# A nanobody against a sigma-70 region 2 domain

A histidine stands on one of our target's helices, with a pair of glutamates to one side and a tryptophan to the other. The target is an RNA polymerase sigma-70 region 2 domain-containing protein from Mucilaginibacter, and our binder is a nanobody. Every structure here is computed, and every verdict on binding is a prediction rather than a measurement.

Here is the target: MASILLSNDNLLKAIRAKSRVGAEALYDQYAKVLSLAIFRIVRDRELTDTLLEETFHQIWDDAVQYNEHETPLLAWMLGIAKNLALQQTTVIKTETTESVILEFKLA

And here is the starting nanobody: QLQLVESGGGLVQAGGSMRLSCAASGFSASTRVGWHRQAPGKQRELVAKIGVVTISYDDSVKGRFTISRDNTKNTVYLQMNSLKVEDTAVYYCAASYFSRGVFDRYWGQGTQVTVSS

Modelled complex:
């Protein structure tokens, strides 16, 4: 498994261009740190893996709108990861006869 | 492999409501599903998306549209209320995956929504 190291500027350009190299570099460079941040919140390996995939998907979709002059790239990505993880820990579960209604205070 | 079929479109009067469905052969737990629309002469734009724990909406539809998911039926819904003429478009569902550095997206064929005044 090749390690692809891109500068933050080149990584951002690659993910905005939706390139395969961008997806691979994003994962290779940031999967471990984002996974650890998520795991510290949810303490569940399988849920962490799911939320990591959601995190990368959101980074991928939102990269065009991300403002690199306002927030450092890692801080922005950590914010996404932590927000998704915290939404899982703030779920309200009803005891009615039905499925759990999950309401998140964040949009 | 993954087949997406949209349904529920048609003609509706302004102020009315309509529900679109996107049925698939199978969604995984990490599948993100989005509704996009393309009005005549315009580019396709994201309207709403739903993931495992996230829901988001374009500003133009917030408060009027609701996306929801029924994993037992492998179906995602878009409830559209308070419809306006500018909501007229072909609506597409899309399923997206980002797994181990690989990104894939699959599209349905689209369903026409026409809002008349």
């Amino acid at each position: 498994m090749a390690s692809i190291l891109l500068s933050n500027d080149n990584l951002l350009k690659a993910i905005r261009a939706k390139s395969r190299v961008g997806a691979e570099a994003l994962y290779d460079q940031y999967a471990k740190v984002l996974s650890l941040a998520i795991f510290r919140i949810v303490r569940d390996r399988e849920l962490t893996d799911t939320l990591l995939e959601e995190t990368f998907h959101q980074i991928w979709d939102d990269a065009v709108q991300y403002n690199e002059h306002e927030t450092p790239l890692l801080a922005w990505m950590l914010g996404i990861a932590k927000n998704l993880a915290l939404q899982q820990t703030t779920v309200i579960k009803t005891e009615t006869t039905e499925s759990v209604i999950l309401e998140f205070k964040l949009a | 492999q993954l087949q997406l079929v949209e349904s529920g479109g048609g003609l509706v009067q302004a102020g009315g409501s309509m529900r679109l469905s996107c049925a698939a052969s199978g969604f995984s737990a990490s599948t993100r599903v989005g509704w996009h629309r393309q009005a005549p002469g315009k580019q396709r734009e994201l309207v709403a998306k739903i993931g495992v724990v996230t829901i988001s909406y374009d500003d133009s539809v917030k408060g009027r549209f609701t996306i929801s998911r029924d994993n037992t039926k492998n179906t995602v819904y878009l409830q559209m209320n308070s419809l306006k003429v500018e909501d007229t478009a072909v609506y597409y569902c899309a399923a997206s995956y980002f797994s181990r550095g690989v990104f894939d997206r699959y599209w349905g064929q689209g369903t026409q929504v026409t809002v008349s005044s």

We number straight along each chain, with no antibody scheme. That histidine is the target's His57. The binder's CDR3 loop covers it and an aromatic patch beside it, CDR1 reaches the target's Glu53 and Glu54, and CDR2 extends from Glu54 to Leu84. Each design is compared with the best so far, the parent, and only a predicted gain replaces that parent.

## The aromatic patch and its neighbours

We begin in CDR3 with R100H, and predicted binding stays level. Histidine rests against the target's Tyr27 as arginine does, which suggests that either flat group can serve beside this ring.

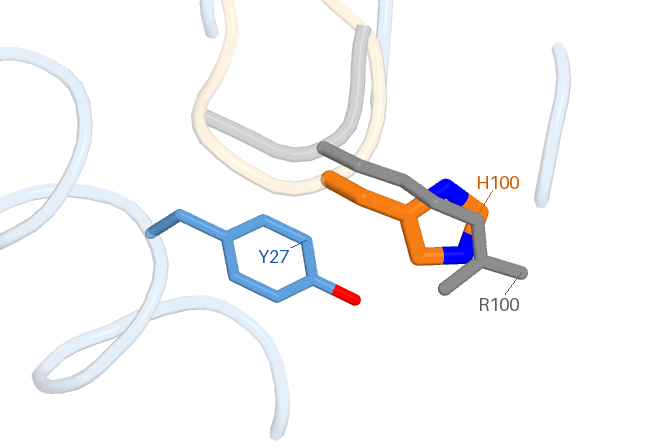
R100H beside target Tyr27, with the old side chain gray, the new one orange and target residues blue. Each close-up shows one of several predicted models, with close polar atoms joined by dashes; a bond that most other predictions lack is treated as absent in the text.

T54V+F98M, spanning CDR2 and CDR3, also makes little predicted difference. The binder's Val54 meets the target's Glu54 and hydrogen-bonds to it through the backbone, where threonine only grazes it. Met98 keeps most of phenylalanine's partners and adds a backbone hydrogen bond to target His57, but loses Leu26. The substitutions may offset each other.

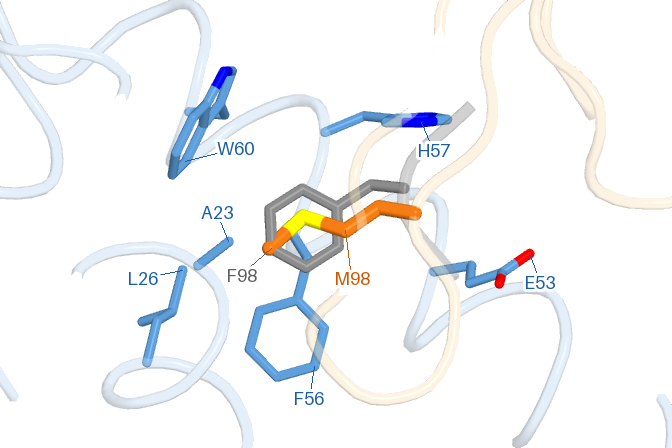
F98M among target Ala23, Leu26, Phe56, His57 and Trp60.

Y97Q, in CDR3, brings a predicted gain and becomes the parent. Both side chains merely brush the target's His57, so local contacts don't explain it. The benefit may be indirect: binder Arg32 picks up a hydrogen bond to target Gln58, and binder Val53 reaches target Gln87.

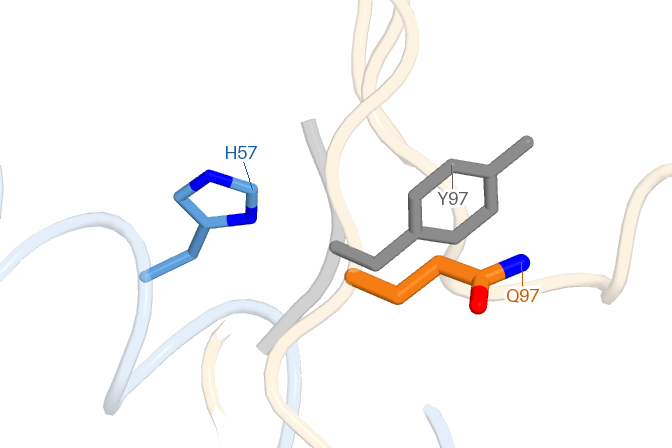
Y97Q near target His57.

With G51L, in CDR2, we get a large predicted loss. Leucine presses on the target's Glu54, which glycine hardly meets, while the binder's Val52 loses its packing and backbone hydrogen bond there. The new bond to target Gln58 goes too. The added bulk probably disturbs how the loop sits.

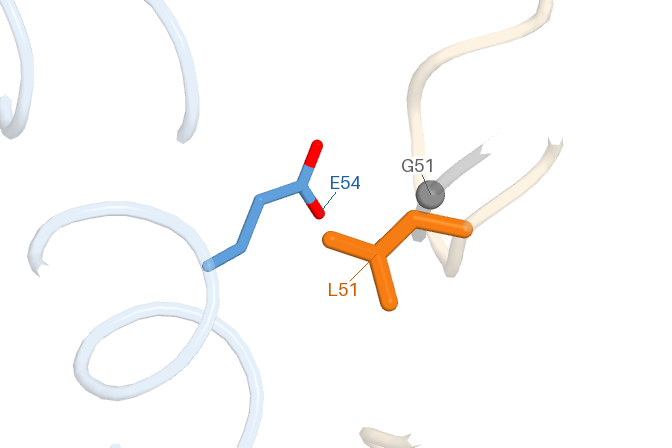
G51L beside target Glu54.

Back in CDR3, F98W produces a large predicted loss. Phenylalanine nestles among the target's Ala23, Leu26, Phe56 and Trp60. With tryptophan, the binder cannot be placed reliably, so we have no new contacts to read. Perhaps the double ring is too big for this hydrophobic pocket.

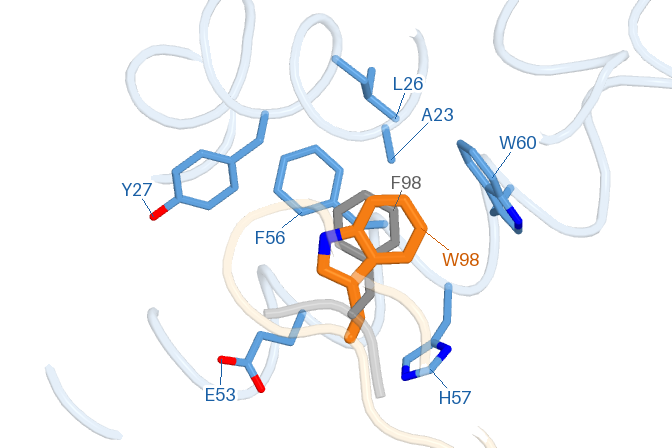
F98W with target Ala23, Leu26, Phe56, His57 and Trp60.

Next door, S99V gives a predicted gain, and we carry it forward. Serine's hydrogen bond to the target's Glu53 gives way to valine lying against the same residue. Glutamate has a hydrocarbon stem below its charge, and covering that may be worth more than a bond that competes with water.

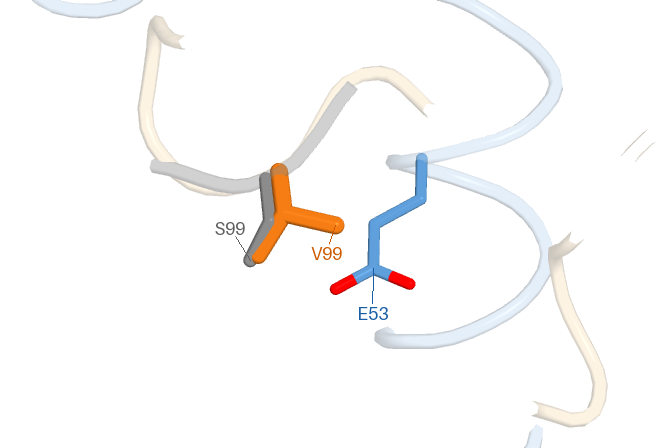
S99V beside target Glu53.

## Around the glutamate pair

V52I, in CDR2, comes out as a predicted loss. Isoleucine keeps valine's contacts with the target's Thr50 and Glu54, including the backbone hydrogen bond. The contacts offer no explanation, though there may be little room for an extra carbon.

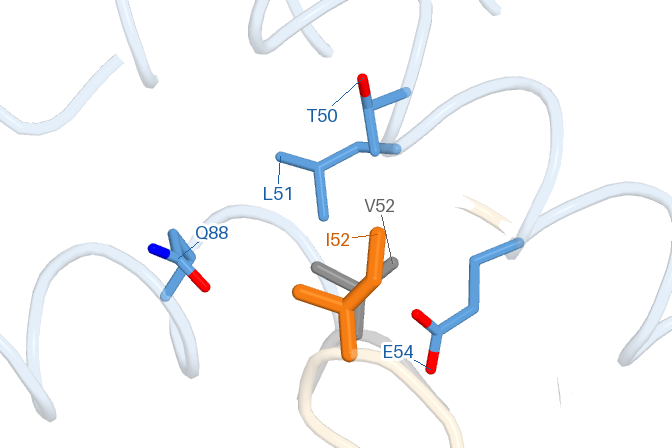
V52I among target Thr50, Leu51, Glu54 and Gln88.

Pairing CDR1 with CDR3 in S30Y+V99W leads to a large predicted loss. The binder's Tyr30 leans on target Thr50 and Glu53 but lacks serine's hydrogen bond to that glutamate. Trp99, like valine, touches Glu53 as well. Two bulky rings may crowd this spot, but we cannot separate their effects.

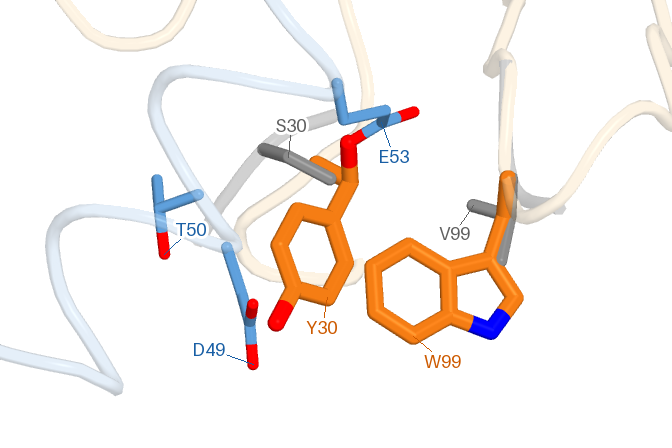
S30Y+V99W with target Asp49, Thr50 and Glu53.

For T54N+R100Y, the prediction is a loss. In this parent, Thr54 hydrogen-bonds to the target's Glu54 through both backbone and side chain. Asparagine bonds to target Gln58 instead, and binder Val53 also loses its backbone bond to Glu54. Since Tyr100 keeps the contact with target Tyr27, the disrupted CDR2 bonds are the likelier cause, although neither substitution is tested alone.

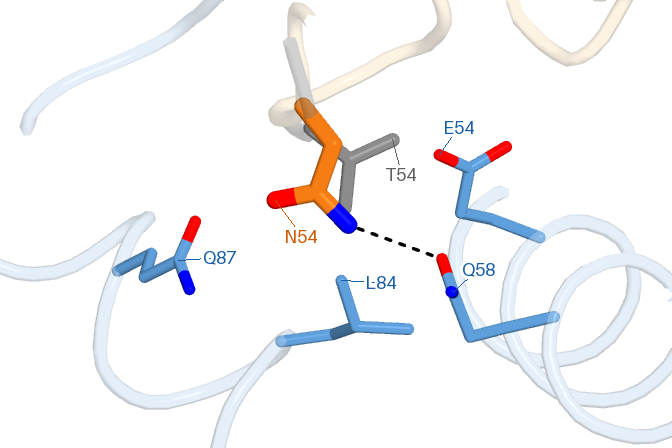
T54N among target Glu54, Gln58, Leu84 and Gln87.

In CDR1, R32N yields a predicted loss. Asparagine still touches the target's His57, but gives up arginine's hydrogen bond to Gln58 and salt bridge to Asp61. Elsewhere, binder Val53 loses its backbone bond and Val99 its packing. A short polar side chain seems to offer nothing in exchange.

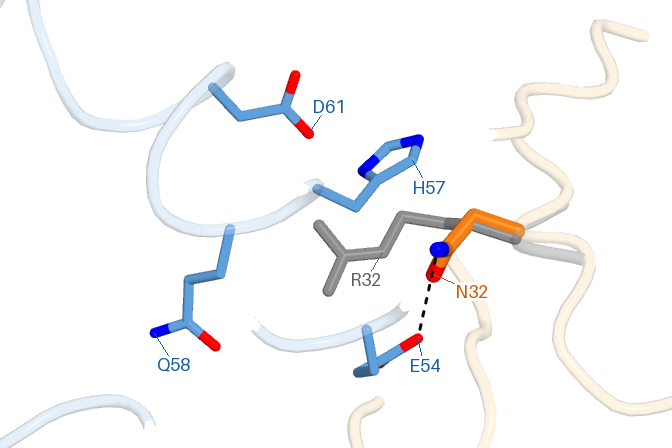
R32N with target Glu54, His57, Gln58 and Asp61.

Returning to CDR2, we find a predicted loss for V52A. Alanine retains the backbone bond to target Glu54 without valine's packing against Thr50 and Glu54. The binder's neighbouring Val53 gains other contacts but loses its own backbone bond and its hold on target Leu84. With both a larger and a smaller residue faring worse, valine looks like the best fit.

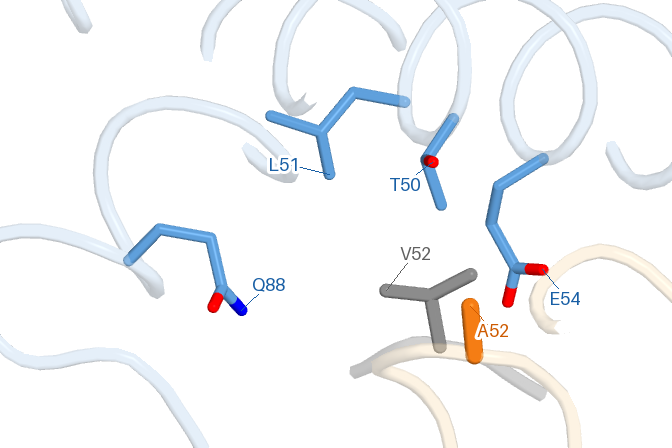
V52A among target Thr50, Leu51, Glu54 and Gln88.

S30Y+R32S, both in CDR1, registers a predicted loss. The binder's Tyr30 finds no lasting partner and Ser32 only skims target His57, so these positions no longer bond to target Glu53, Gln58 or Asp61. Binder Arg105 forms a salt bridge with Asp61, apparently without making up the difference.

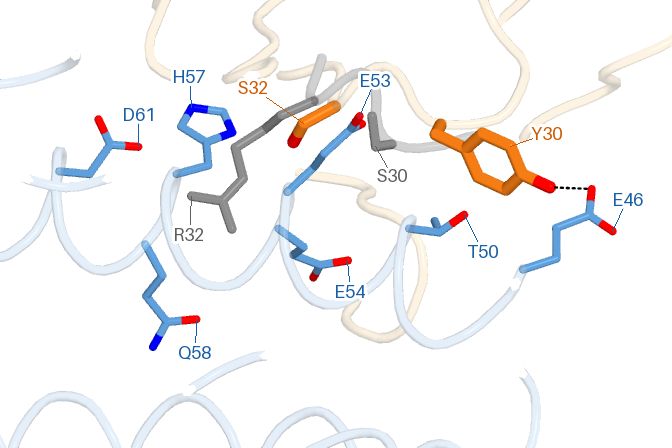
S30Y+R32S with target residues including Glu53, His57, Gln58 and Asp61.

## The surfaces at target Trp60 and Leu84

Now take F98M alone: a large predicted loss. Methionine touches the target's Phe56 and Trp60 but lets go of Ala23, Leu26 and His57, and binder Val99 slips off target Glu53. A flexible chain may fill the pocket less dependably than a ring. Its earlier neutral showing involves T54V and a different parent, and either could account for the contrast.

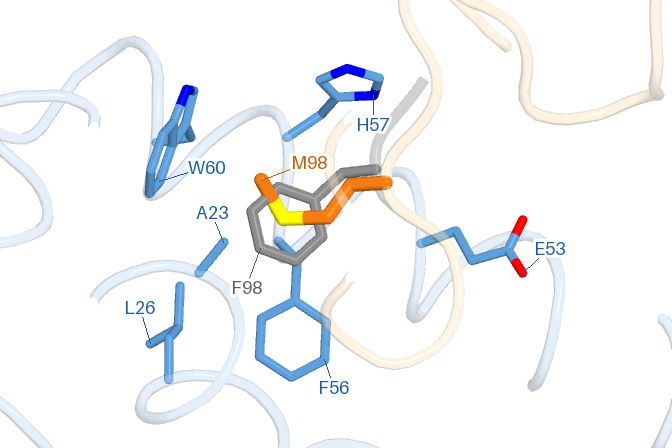
F98M with target Ala23, Leu26, Glu53, Phe56, His57 and Trp60.

In CDR2, V53A results in a predicted loss. Valine lies against the target's Leu84, Gln87 and Gln88 while its backbone bonds to Glu54. Alanine scarcely reaches any of them, suggesting that valine's branches help seat the loop.

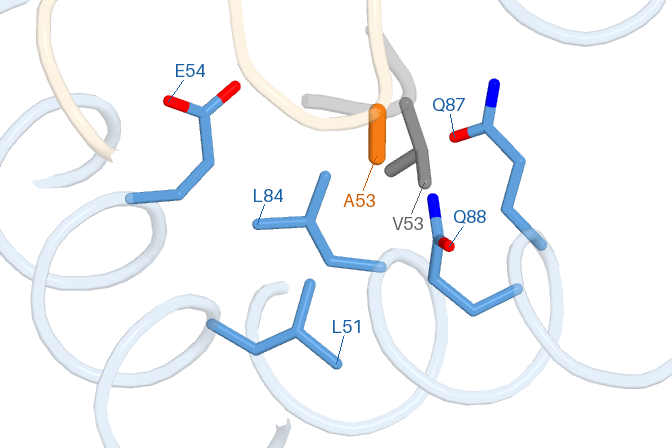
V53A among target Glu54, Leu84, Gln87 and Gln88.

At the same position, V53E is also a predicted loss. The new glutamate keeps the contacts with target Leu84, Gln87 and Gln88 and even hydrogen-bonds to Gln88, but the backbone bond to Glu54 disappears. A negative charge probably sits poorly near a leucine and another carboxylate.

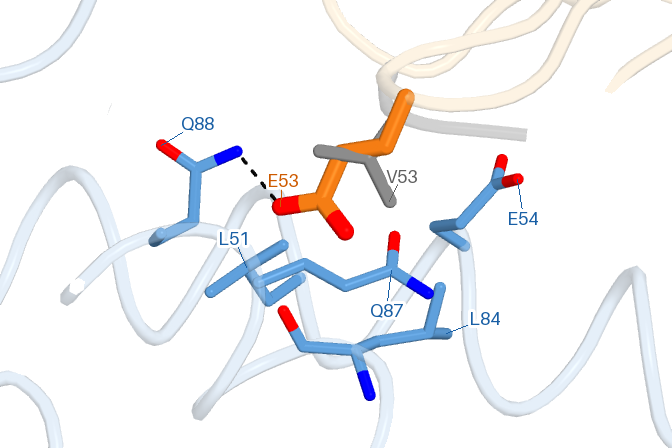
V53E among target Glu54, Leu84, Gln87 and Gln88.

## CDR1 and the periphery

S30I, in CDR1, shows a large predicted loss. Serine hydrogen-bonds to the target's Glu53, whereas isoleucine makes no stable contact. The binder's Thr31 and Phe98 bond to Glu53 instead, but hydrogen bonds to target His57 and Gln58 vanish, as does the contact with Leu26. The small hydroxyl side chain may keep the wider interface aligned.

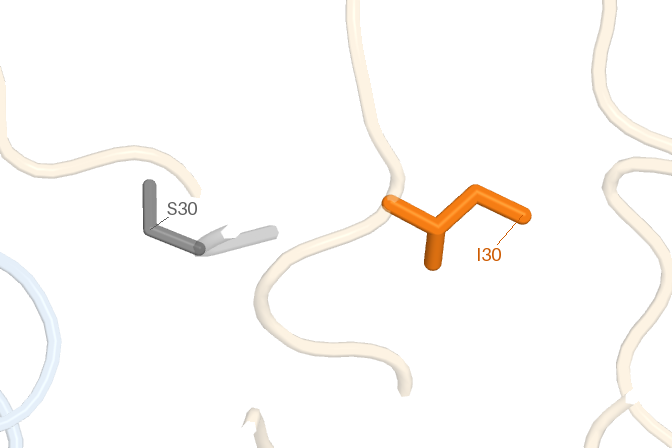
S30I, with the old binder laid onto the new pose and no target residue close enough to draw.

I55Y, in CDR2, leaves the prediction essentially unchanged, so the parent stays. Neither side chain keeps a steady contact with the target, which is presumably why the ring is tolerated.

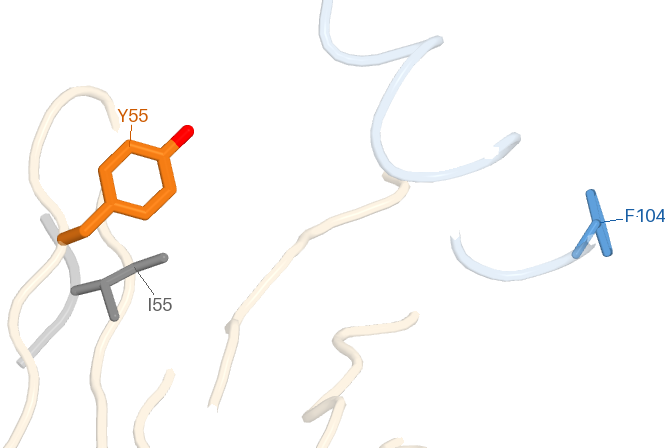
I55Y with target Phe104.

R32I+D104S, in CDR1 and CDR3, delivers a predicted gain and becomes the parent. Isoleucine gives up the bonds to target Gln58 and Asp61 and lies against Glu54 and His57, while binder Val52 stops packing against Glu54. Hydrophobic contact may repay the lost bonds in a way asparagine and serine cannot. Binder position 104 has no steady contact before or after, yet removing its negative charge could help near an acidic site, so the credit belongs to the pair.

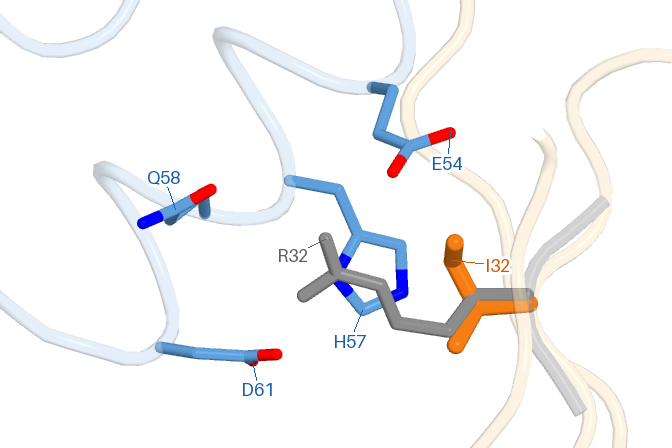
R32I with target Glu54, His57, Gln58 and Asp61.

## The whole interface

The best design overall carries R32I+Y97Q+S99V+D104S. It shows a large predicted gain over the start, and its interface is modelled with confidence.

Here is its sequence: QLQLVESGGGLVQAGGSMRLSCAASGFSASTIVGWHRQAPGKQRELVAKIGVVTISYDDSVKGRFTISRDNTKNTVYLQMNSLKVEDTAVYYCAASQFVRGVFSRYWGQGTQVTVSS

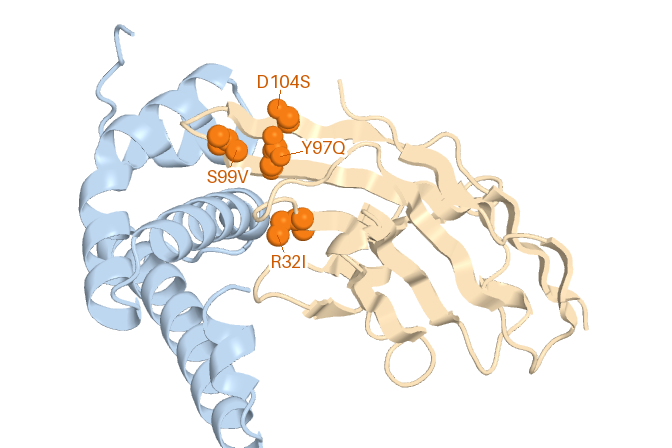
The final complex, with the target pale blue, the binder pale orange and side chains that differ from the start as orange spheres.

So what does this target want? In CDR3, the predictions favor phenylalanine at binder position 98, filling the pocket of target Ala23, Leu26, Phe56, His57 and Trp60. They favor glutamine at 97 and valine at 99 on either side of it, while position 100 accepts arginine or histidine. The binder's Lys49, Ser96, Gly101 and Phe103 also make contacts, but remain untested.

In CDR2, they favor glycine at 51, valines at 52 and 53, and a backbone that hydrogen-bonds to the target's Glu54, joined by the hydroxyl of binder Thr54. In CDR1, they favor serine at 30, bonded to target Glu53, and isoleucine at 32, at least when paired with Ser104.

The things to avoid in the binder are bulk at 30 and 51, short polar residues at 32, a change of size at 52, alanine or glutamate at 53, and tryptophan or a lone methionine substitution at 98. For all its charge, this site is predicted to prefer closely fitted hydrophobic side chains, with the hydrogen bonds from Ser30 and the CDR2 backbone left intact.